# Mutating a minibinder against a streptococcal Rgg regulator

The target was an Rgg/GadR/MutR family transcriptional regulator from Streptococcus.

Target sequence: MEAREKFRAIRKQRKLSLKQLASIAGSATSISDFENGKTMLSNDVLLELLSYMIVEVNEFFEWDYFYKSDFFTQVNHLQKAIADGNQEELFSLTQVFETLASSQGQYIYHIISLTIAIVLAKLQGKEPDQEIIAELTDYFFSIDYWTNLDIGLSGNVVSFLTADTLALLATDILKELNSEPRNNLDRIKYDTLLNCLSVLLSRKEKSLSQTLLNHLKQVSLPHYFAYEKLALLELEASFDYLWQDRSEAKRQHQQVLSAITLLFSAEEAKQWHEEFEKIVS

Starting minibinder: SEPAKLYRLMAPGLSIPERQLALIIIRREVLGIMSPRSDKNVDENDPVYQRILARYRAAKAKLAAE

Computed backbone of the complex, before any changes:
Amino acid sequence: MEAREKFRAIRKQRKLSLKQLASIAGSATSISDFENGKTMLSNDVLLELLSYMIVEVNEFFEWDYFYKSDFFTQVNHLQKAIADGNQEELFSLTQVFETLASSQGQYIYHIISLTIAIVLAKLQGKEPDQEIIAELTDYFFSIDYWTNLDIGLSGNVVSFLTADTLALLATDILKELNSEPRNNLDRIKYDTLLNCLSVLLSRKEKSLSQTLLNHLKQVSLPHYFAYEKLALLELEASFDYLWQDRSEAKRQHQQVLSAITLLFSAEEAKQWHEEFEKIVS
Amino acid sequence: SEPAKLYRLMAPGLSIPERQLALIIIRREVLGIMSPRSDKNVDENDPVYQRILARYRAAKAKLAAE
Repeated sequence: MEAREKFRAIRKQRKLSLKQLASIAGSATSISDFENGKTMLSNDVLLELLSYMIVEVNEFFEWDYFYKSDFFTQVNHLQKAIADGNQEELFSLTQVFETLASSQGQYIYHIISLTIAIVLAKLQGKEPDQEIIAELTDYFFSIDYWTNLDIGLSGNVVSFLTADTLALLATDILKELNSEPRNNLDRIKYDTLLNCLSVLLSRKEKSLSQTLLNHLKQVSLPHYFAYEKLALLELEASFDYLWQDRSEAKRQHQQVLSAITLLFSAEEAKQWHEEFEKIVS
Repeated sequence: SEPAKLYRLMAPGLSIPERQLALIIIRREVLGIMSPRSDKNVDENDPVYQRILARYRAAKAKLAAE
């Protein structure tokens, strides 16, 4: 359904006239022309009218519309290739993004290609190029507004960053984290911070781990962040095993494994147990 | 954030080891969080360390003026 058709449908089902909306923003003529496909509304007018009708931007603009563009299609292929550990596809995507960087004159495609190089090094068990890490670090600390893309890119390099870099990175992400997260961006931010905590724990960074753990525990997670709640409990158990109360940590770890077995699988619970053993060894 | 802005001001022209010192200094001076593992190899009497520390103080003063 086109945006103009969706807007008209919502307006009519809410029993709103063009005149009523025009009293909020725009004009009856401009709103009518938008609904009829003659013109577009300005962003300010459209957003003000959607807000007045209590319609969120993300439900008005369908998810699939944004992911059908050529640029988002390549990012989606990258996300899948990373998740699958598909080295051949990752190498092919390096070439795609370097070509895009050149042809579009856009620095972000170069940053994406550098991130792929780090992911490939990780999959191959190799040490990453430190010049690449330095350039990525400079980029991440140049960010004033963290997008989904930026958070996702940083999450792929966390395991190669020094504790000092992780401390600064986590501080930036925490500053922008909603104390009551609910959307996908909030979830990705929280997941990246959990990853940072896991790395700090595996490196036995007590003070940094304690600080990050305490902050994450203060975030009020919604019920549908069940994975994140279990991951936080597991990482808390890891911290307590290393530095607080080993007996309680083992009990909490077993409770988490039971929940993972119930919700997901015995195979995943085994992976969580192995990861716990690695962190606390 | 302030730590990121400080790094942004300090990093241009620094080598990779000097950038790592900048990050260590920001963690110590701004975040105030200990990392004995990171700190054990830091020599505060090293002229390089003192040069990066001075760079930090200049960046801090510049941000305070804004």

All structures and outcomes here came from computational prediction, and none was measured in the laboratory.

## 1. L31F and R37Y

Leu31, in the binder's second helix, rested against Ala167, Leu168 and Thr171 of the target, while Arg37, in its third helix, only grazed the target's Arg203 and Glu205. Replacing both with aromatic residues was predicted to destabilize the complex severely. The mutant could not be placed reliably, so its contacts were unknown. A rigid ring may have fitted poorly where leucine had nestled, but either mutation could have been responsible.

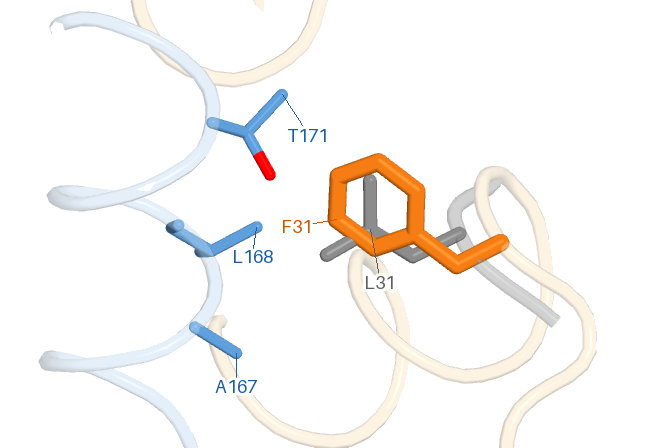
L31F is shown near the target's Ala167, Leu168 and Thr171, with the old side chain in gray, the new one in orange and target residues in blue. Throughout, dashed lines are the polar contacts of just the one model drawn; the description keeps to bonds found in a majority of the models.

## 2. Y7R

Tyr7, in the binder's first helix, lay against the target's Thr137, Asp138 and Phe141 and formed a hydrogen bond with Asp138. The arginine mutant ranked far worse than the parent sequence and had no dependable binding geometry. Arginine can pair with aspartate, but charge probably could not replace a flat ring that covered Phe141 while holding a hydroxyl group toward Asp138.

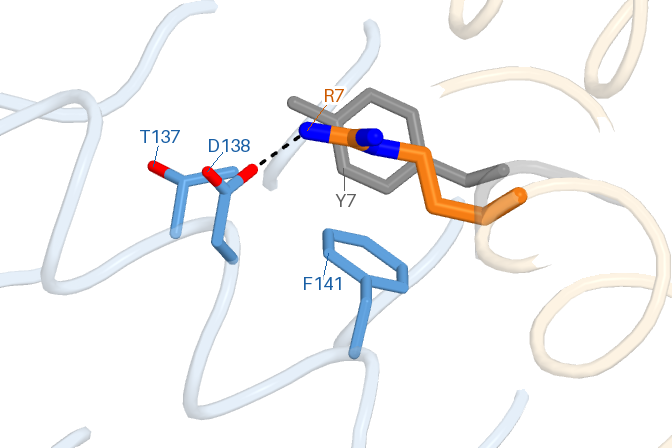
Y7R is shown with the target's Thr137, Asp138 and Phe141.

## 3. L23F and R27Y

Both mutations fell in the binder's second helix, where Leu23 touched the target's Thr165 and Arg27 lay along Asp164 and Ala167, forming a salt bridge with the aspartate. A large destabilization was predicted, and the mutant's position on the target was uncertain. Tyrosine could not supply the positive charge for Asp164, and phenylalanine may have crowded the helix contact. The two effects could not be separated.

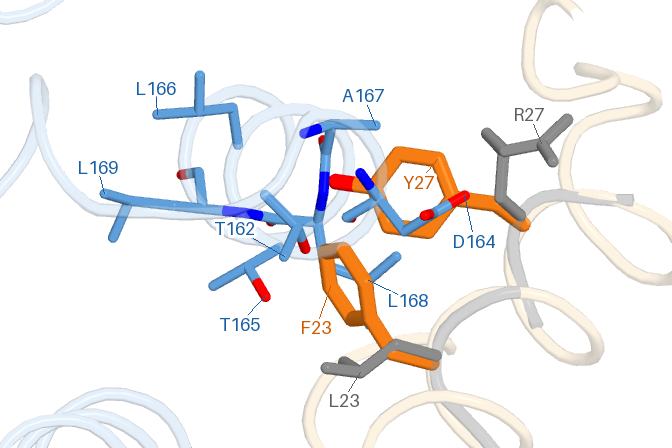
L23F and R27Y are overlaid on the parent's pose, near target residues including Asp164, Thr165, Ala167 and Leu168.

## 4. S38D

Ser38, in the binder's third helix, formed a hydrogen bond with the target's Asp164. With aspartate in its place, the design ranked much worse, and no trustworthy arrangement of the complex emerged. The likely cause was electrostatic: a hydroxyl that could donate a hydrogen bond had become a carboxylate facing another negative charge.

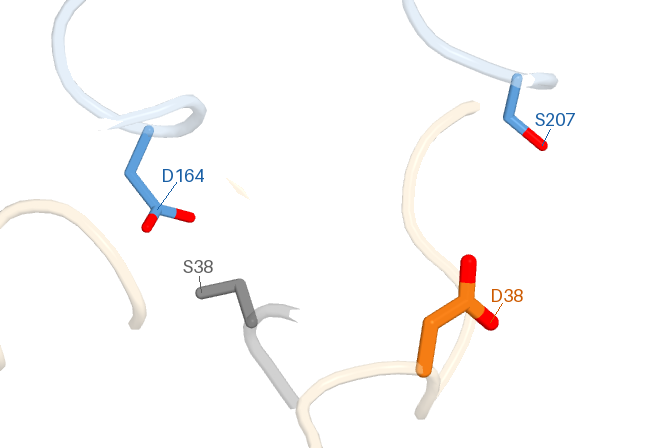
S38D is overlaid on the parent's pose beside the target's Asp164 and Ser207.

## 5. S1L and Y7N

The binder's N-terminal Ser1 was hydrogen-bonded to the target's Asp172, and Tyr7 contacted Thr137, Asp138 and Phe141. Together, the mutations were predicted to destabilize the complex greatly, leaving its geometry unresolved. Leucine lacks serine's hydroxyl, and asparagine is too short to cover the same surface as tyrosine. The result was consistent with a need for the ring at position 7, although S1L may also have contributed.

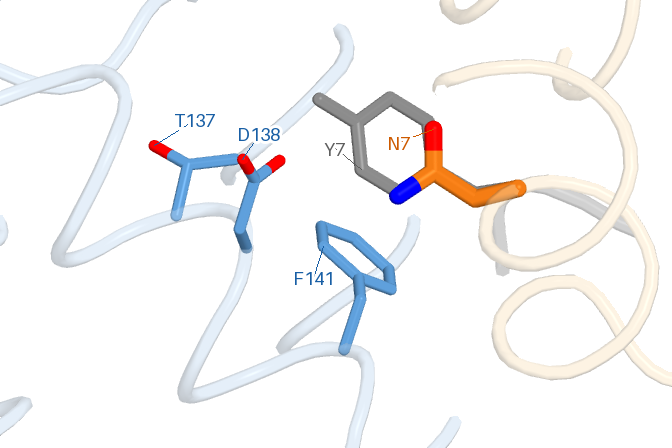
Y7N is shown with the target's Thr137, Asp138 and Phe141.

## 6. R19Q and L31F

Arg19, in the binder's second helix, formed a salt bridge with the target's Asp138, and Leu31 sat against Ala167, Leu168 and Thr171. This mutant fell far below the parent sequence in rank and could not be positioned with confidence. Glutamine can form hydrogen bonds but not an ion pair, which may have mattered at Asp138. Phe31 had now appeared in two poor mutants, making it suspect, although it had not been tested alone.

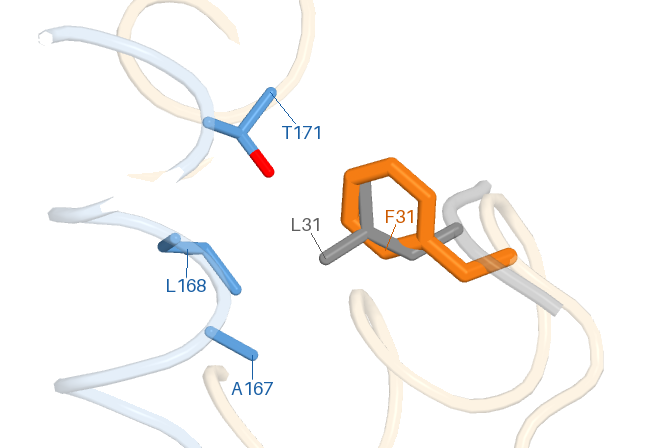
L31F is overlaid on the parent's pose near the target's Ala167, Leu168 and Thr171.

## 7. M34Y

Met34, in the loop after the binder's second helix, made only glancing contact with the target's Ser207 and Leu208. Tyrosine here was predicted to be strongly destabilizing, and the model offered no reliable placement. The sparse original contacts did not explain so large an effect. The loop may have been unable to accommodate a bulky ring without changing shape.

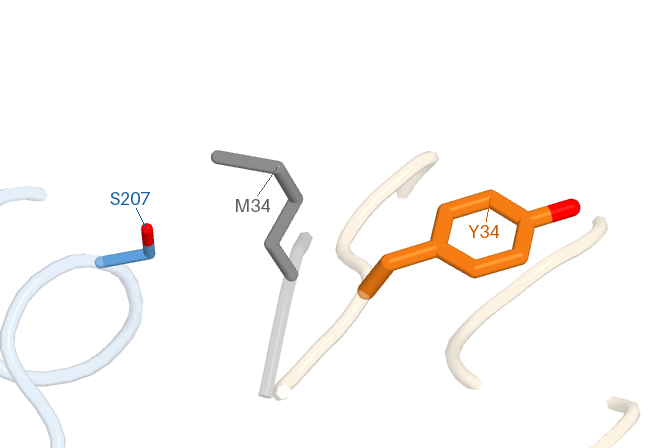
M34Y is shown beside the target's Ser207.

## 8. L23R

The binder's Leu23 touched Thr165 on a target helix. Its replacement by arginine ranked far worse, with no convincing bound structure. The position probably required a compact nonpolar side chain, since arginine would have brought both extra length and a charge that is costly to bury. A tight space would also fit the earlier result with Phe23.

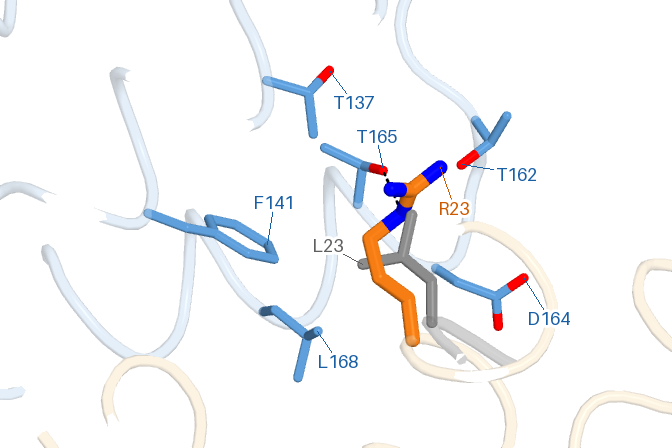
L23R is shown among target residues including Phe141, Asp164, Thr165 and Leu168.

## 9. A4G and M34P

Ala4, in the binder's first helix, leaned on the target's Phe141, while Met34 skimmed Ser207 and Leu208. The pair of mutations was predicted to stabilize the complex, and this mutant became the parent sequence.

Gly4 only brushed Phe141 and Asp172, whereas Pro34 settled against Ser207. Elsewhere, the binder's Arg27 lost contact with the target's Ala167. Proline restricts the backbone and may have held the loop in a suitable shape, but this mutant alone could not assign the gain to either mutation.

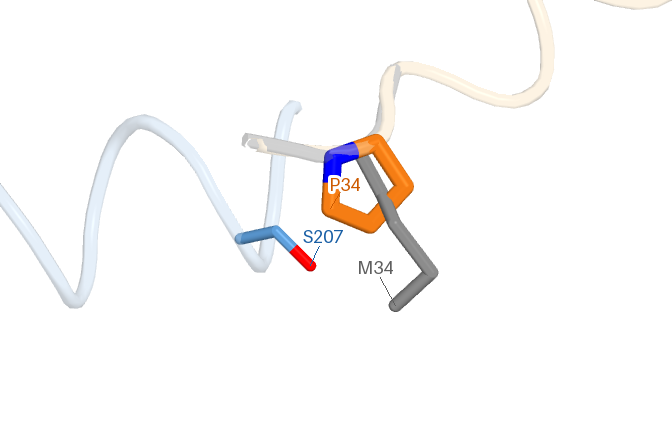
M34P is shown beside the target's Ser207.

## 10. G4R and P34Q

In the new parent sequence, Gly4 lay at the fringe of the target's Phe141 and Asp172, and Pro34 rested on Ser207. Changing them to arginine and glutamine produced a mutant that ranked much worse.

Arg4 nevertheless lay against Phe141, formed a salt bridge with Asp172 and hydrogen-bonded to the backbone of the target's Ile143. Gln34 made only faint contact with Ser207 and Leu208. Among other shifts, the binder's Tyr7 left the target's Thr137, and Arg27 traded Leu208 for Ala167. Losing proline's rigidity may have outweighed the new interactions, or Arg4 may itself have displaced the first helix. Added contacts did not guarantee a better rank.

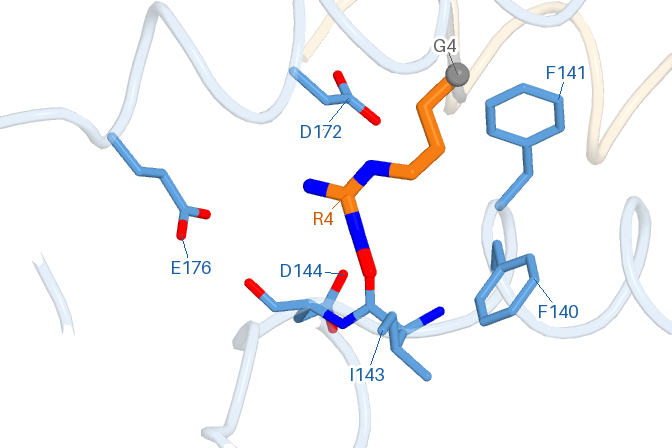
G4R is shown with target residues including Phe141, Ile143, Asp144 and Asp172.

## 11. P3I

Pro3, near the start of the binder's first helix, touched the target's Leu168. Isoleucine was predicted to stabilize the complex, and the mutation was carried into the parent sequence.

Ile3 kept the Leu168 contact and also reached Phe141 and Thr171. The binder's Leu23 shifted from Thr165 to Phe141 and Leu168, and Leu31 engaged Thr171, while Ser1 lay less closely against Asp172. The larger branched side chain apparently completed a hydrophobic cluster that joined the binder's first two helices to the target.

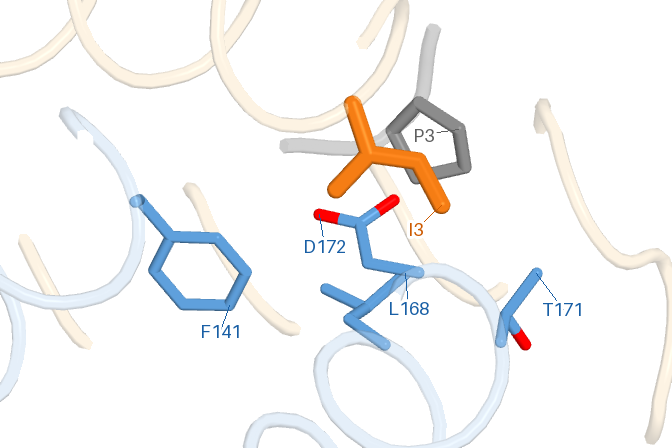
P3I is shown with the target's Phe141, Leu168, Thr171 and Asp172.

## 12. G4A

Gly4 had little contact with the target's Phe141 and Asp172. Restoring the original alanine left the rank essentially unchanged, and the parent sequence kept glycine.

Ala4 touched Phe141, as did the binder's Arg8, without evident benefit. Either small residue seemed acceptable. This suggested that M34P had supplied the gain in mutant 9, although the comparison was now made with Ile3 present.

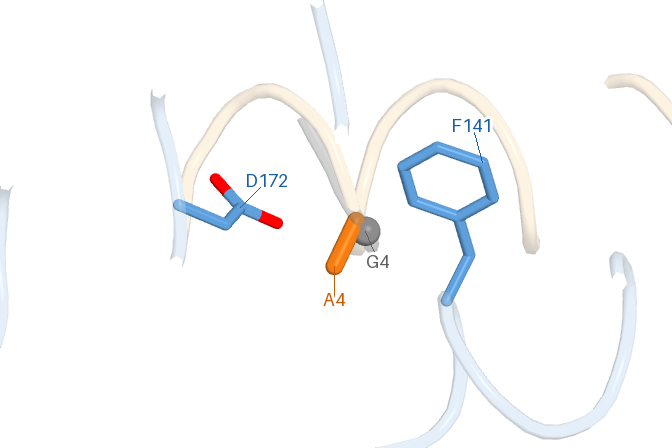
G4A is shown near the target's Phe141 and Asp172.

## 13. Y7R and I26F

Tyr7 lay against the target's Phe141 and Asp138, hydrogen-bonding to the latter, and Ile26 in the binder's second helix touched Leu168. The prediction for the double mutant was a large loss of stability.

Arg7 formed a salt bridge with Asp138 and still touched Phe141, and Phe26 remained against Leu168. However, the binder's Ile3 lost Thr171, and Arg8 lost both its contact with Ser142 and its hydrogen bond to the Phe141 backbone. The first helix had probably been unsettled. Y7R alone had already ranked far worse in the starting design, so it was a plausible cause, while the role of I26F remained unclear.

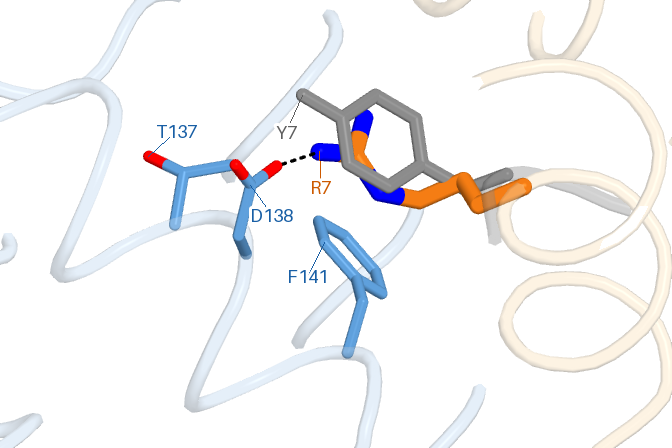
Y7R is shown with the target's Thr137, Asp138 and Phe141.

## 14. R8V and I33V

Arg8, in the binder's first helix, hydrogen-bonded to the backbone of the target's Phe141 and touched Ser142. The binder's loop residue Ile33 lay against Ser207, Leu208 and Thr211. With valine at both positions, the mutant ranked worse and was set aside.

Val8 kept the Ser142 contact but lost the hydrogen bond, whereas Val33 retained all of isoleucine's partners. The missing bond was the more visible explanation, although the smaller Val33 may also have filled its site less well.

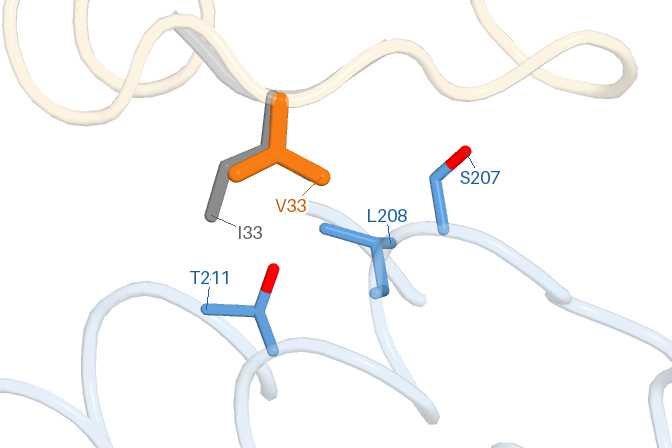
I33V is shown with the target's Ser207, Leu208 and Thr211.

## 15. R37E

In the parent sequence, Arg37 hydrogen-bonded to the backbone of the target's Arg203 and lay along Lys204. Reversing its charge made no appreciable difference to the predicted stability, and the mutation was not retained.

Glu37 merely grazed the target's Glu205, and the binder's Arg27 lost contact with Leu208. Position 37 probably sat at an exposed edge, where a hydrogen bond gained little over contact with water.

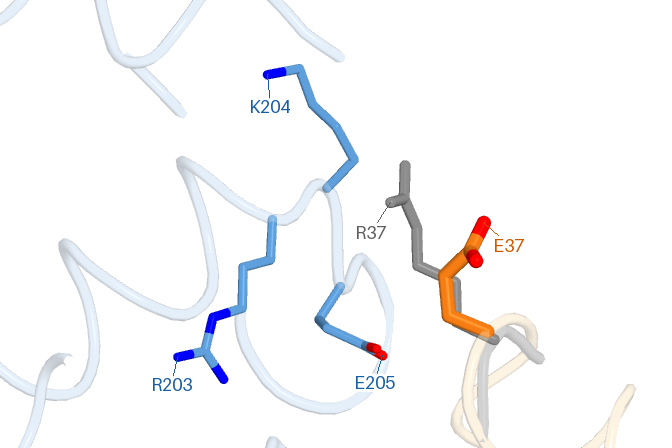
R37E is shown near the target's Arg203, Lys204 and Glu205.

## What the predictions favored

The best design was mutant 11, which carried P3I, A4G and M34P. It ranked far better than the starting design and had a confidently predicted interface.

Final sequence: SEIGKLYRLMAPGLSIPERQLALIIIRREVLGIPSPRSDKNVDENDPVYQRILARYRAAKAKLAAE

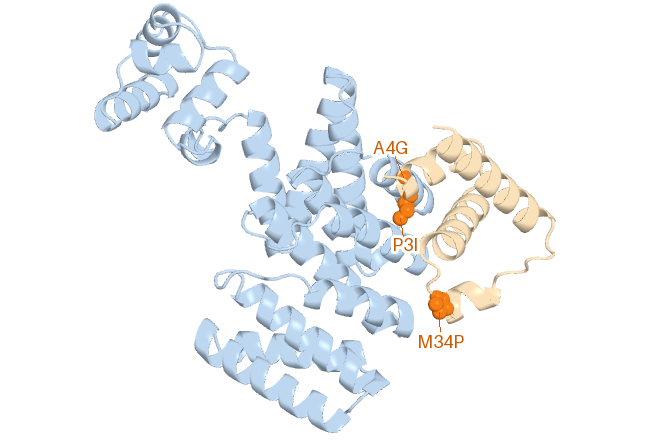
The final complex is shown with the target in pale blue, the binder in pale orange and the side chains that differ from the start as orange spheres.

The predictions favored aliphatic side chains over the target's Phe141, Leu168 and Thr171, supplied by the binder's Ile3, Leu23, Ile26 and Leu31. The target's nearby aspartates called for hydrogen-bond donors and positive charges: Tyr7 and Arg19 at Asp138, Gln20, Arg27 and Ser38 at Asp164, and Ser1 at Asp172. Arg8 added a bond to the target's backbone. Beside the target's Ser207, the favored loop combined a nonpolar Ile33 with a rigid Pro34. Several of these preferences rested only on modelled contacts or paired mutations. Position 4 accepted glycine or alanine, and position 37 tolerated either charge.

The clearest changes to avoid were arginine at position 7 or 23, tyrosine at position 34 and aspartate at position 38. Aromatic residues at positions 23, 26, 27 and 31 were also suspect, although each was tested only alongside another mutation.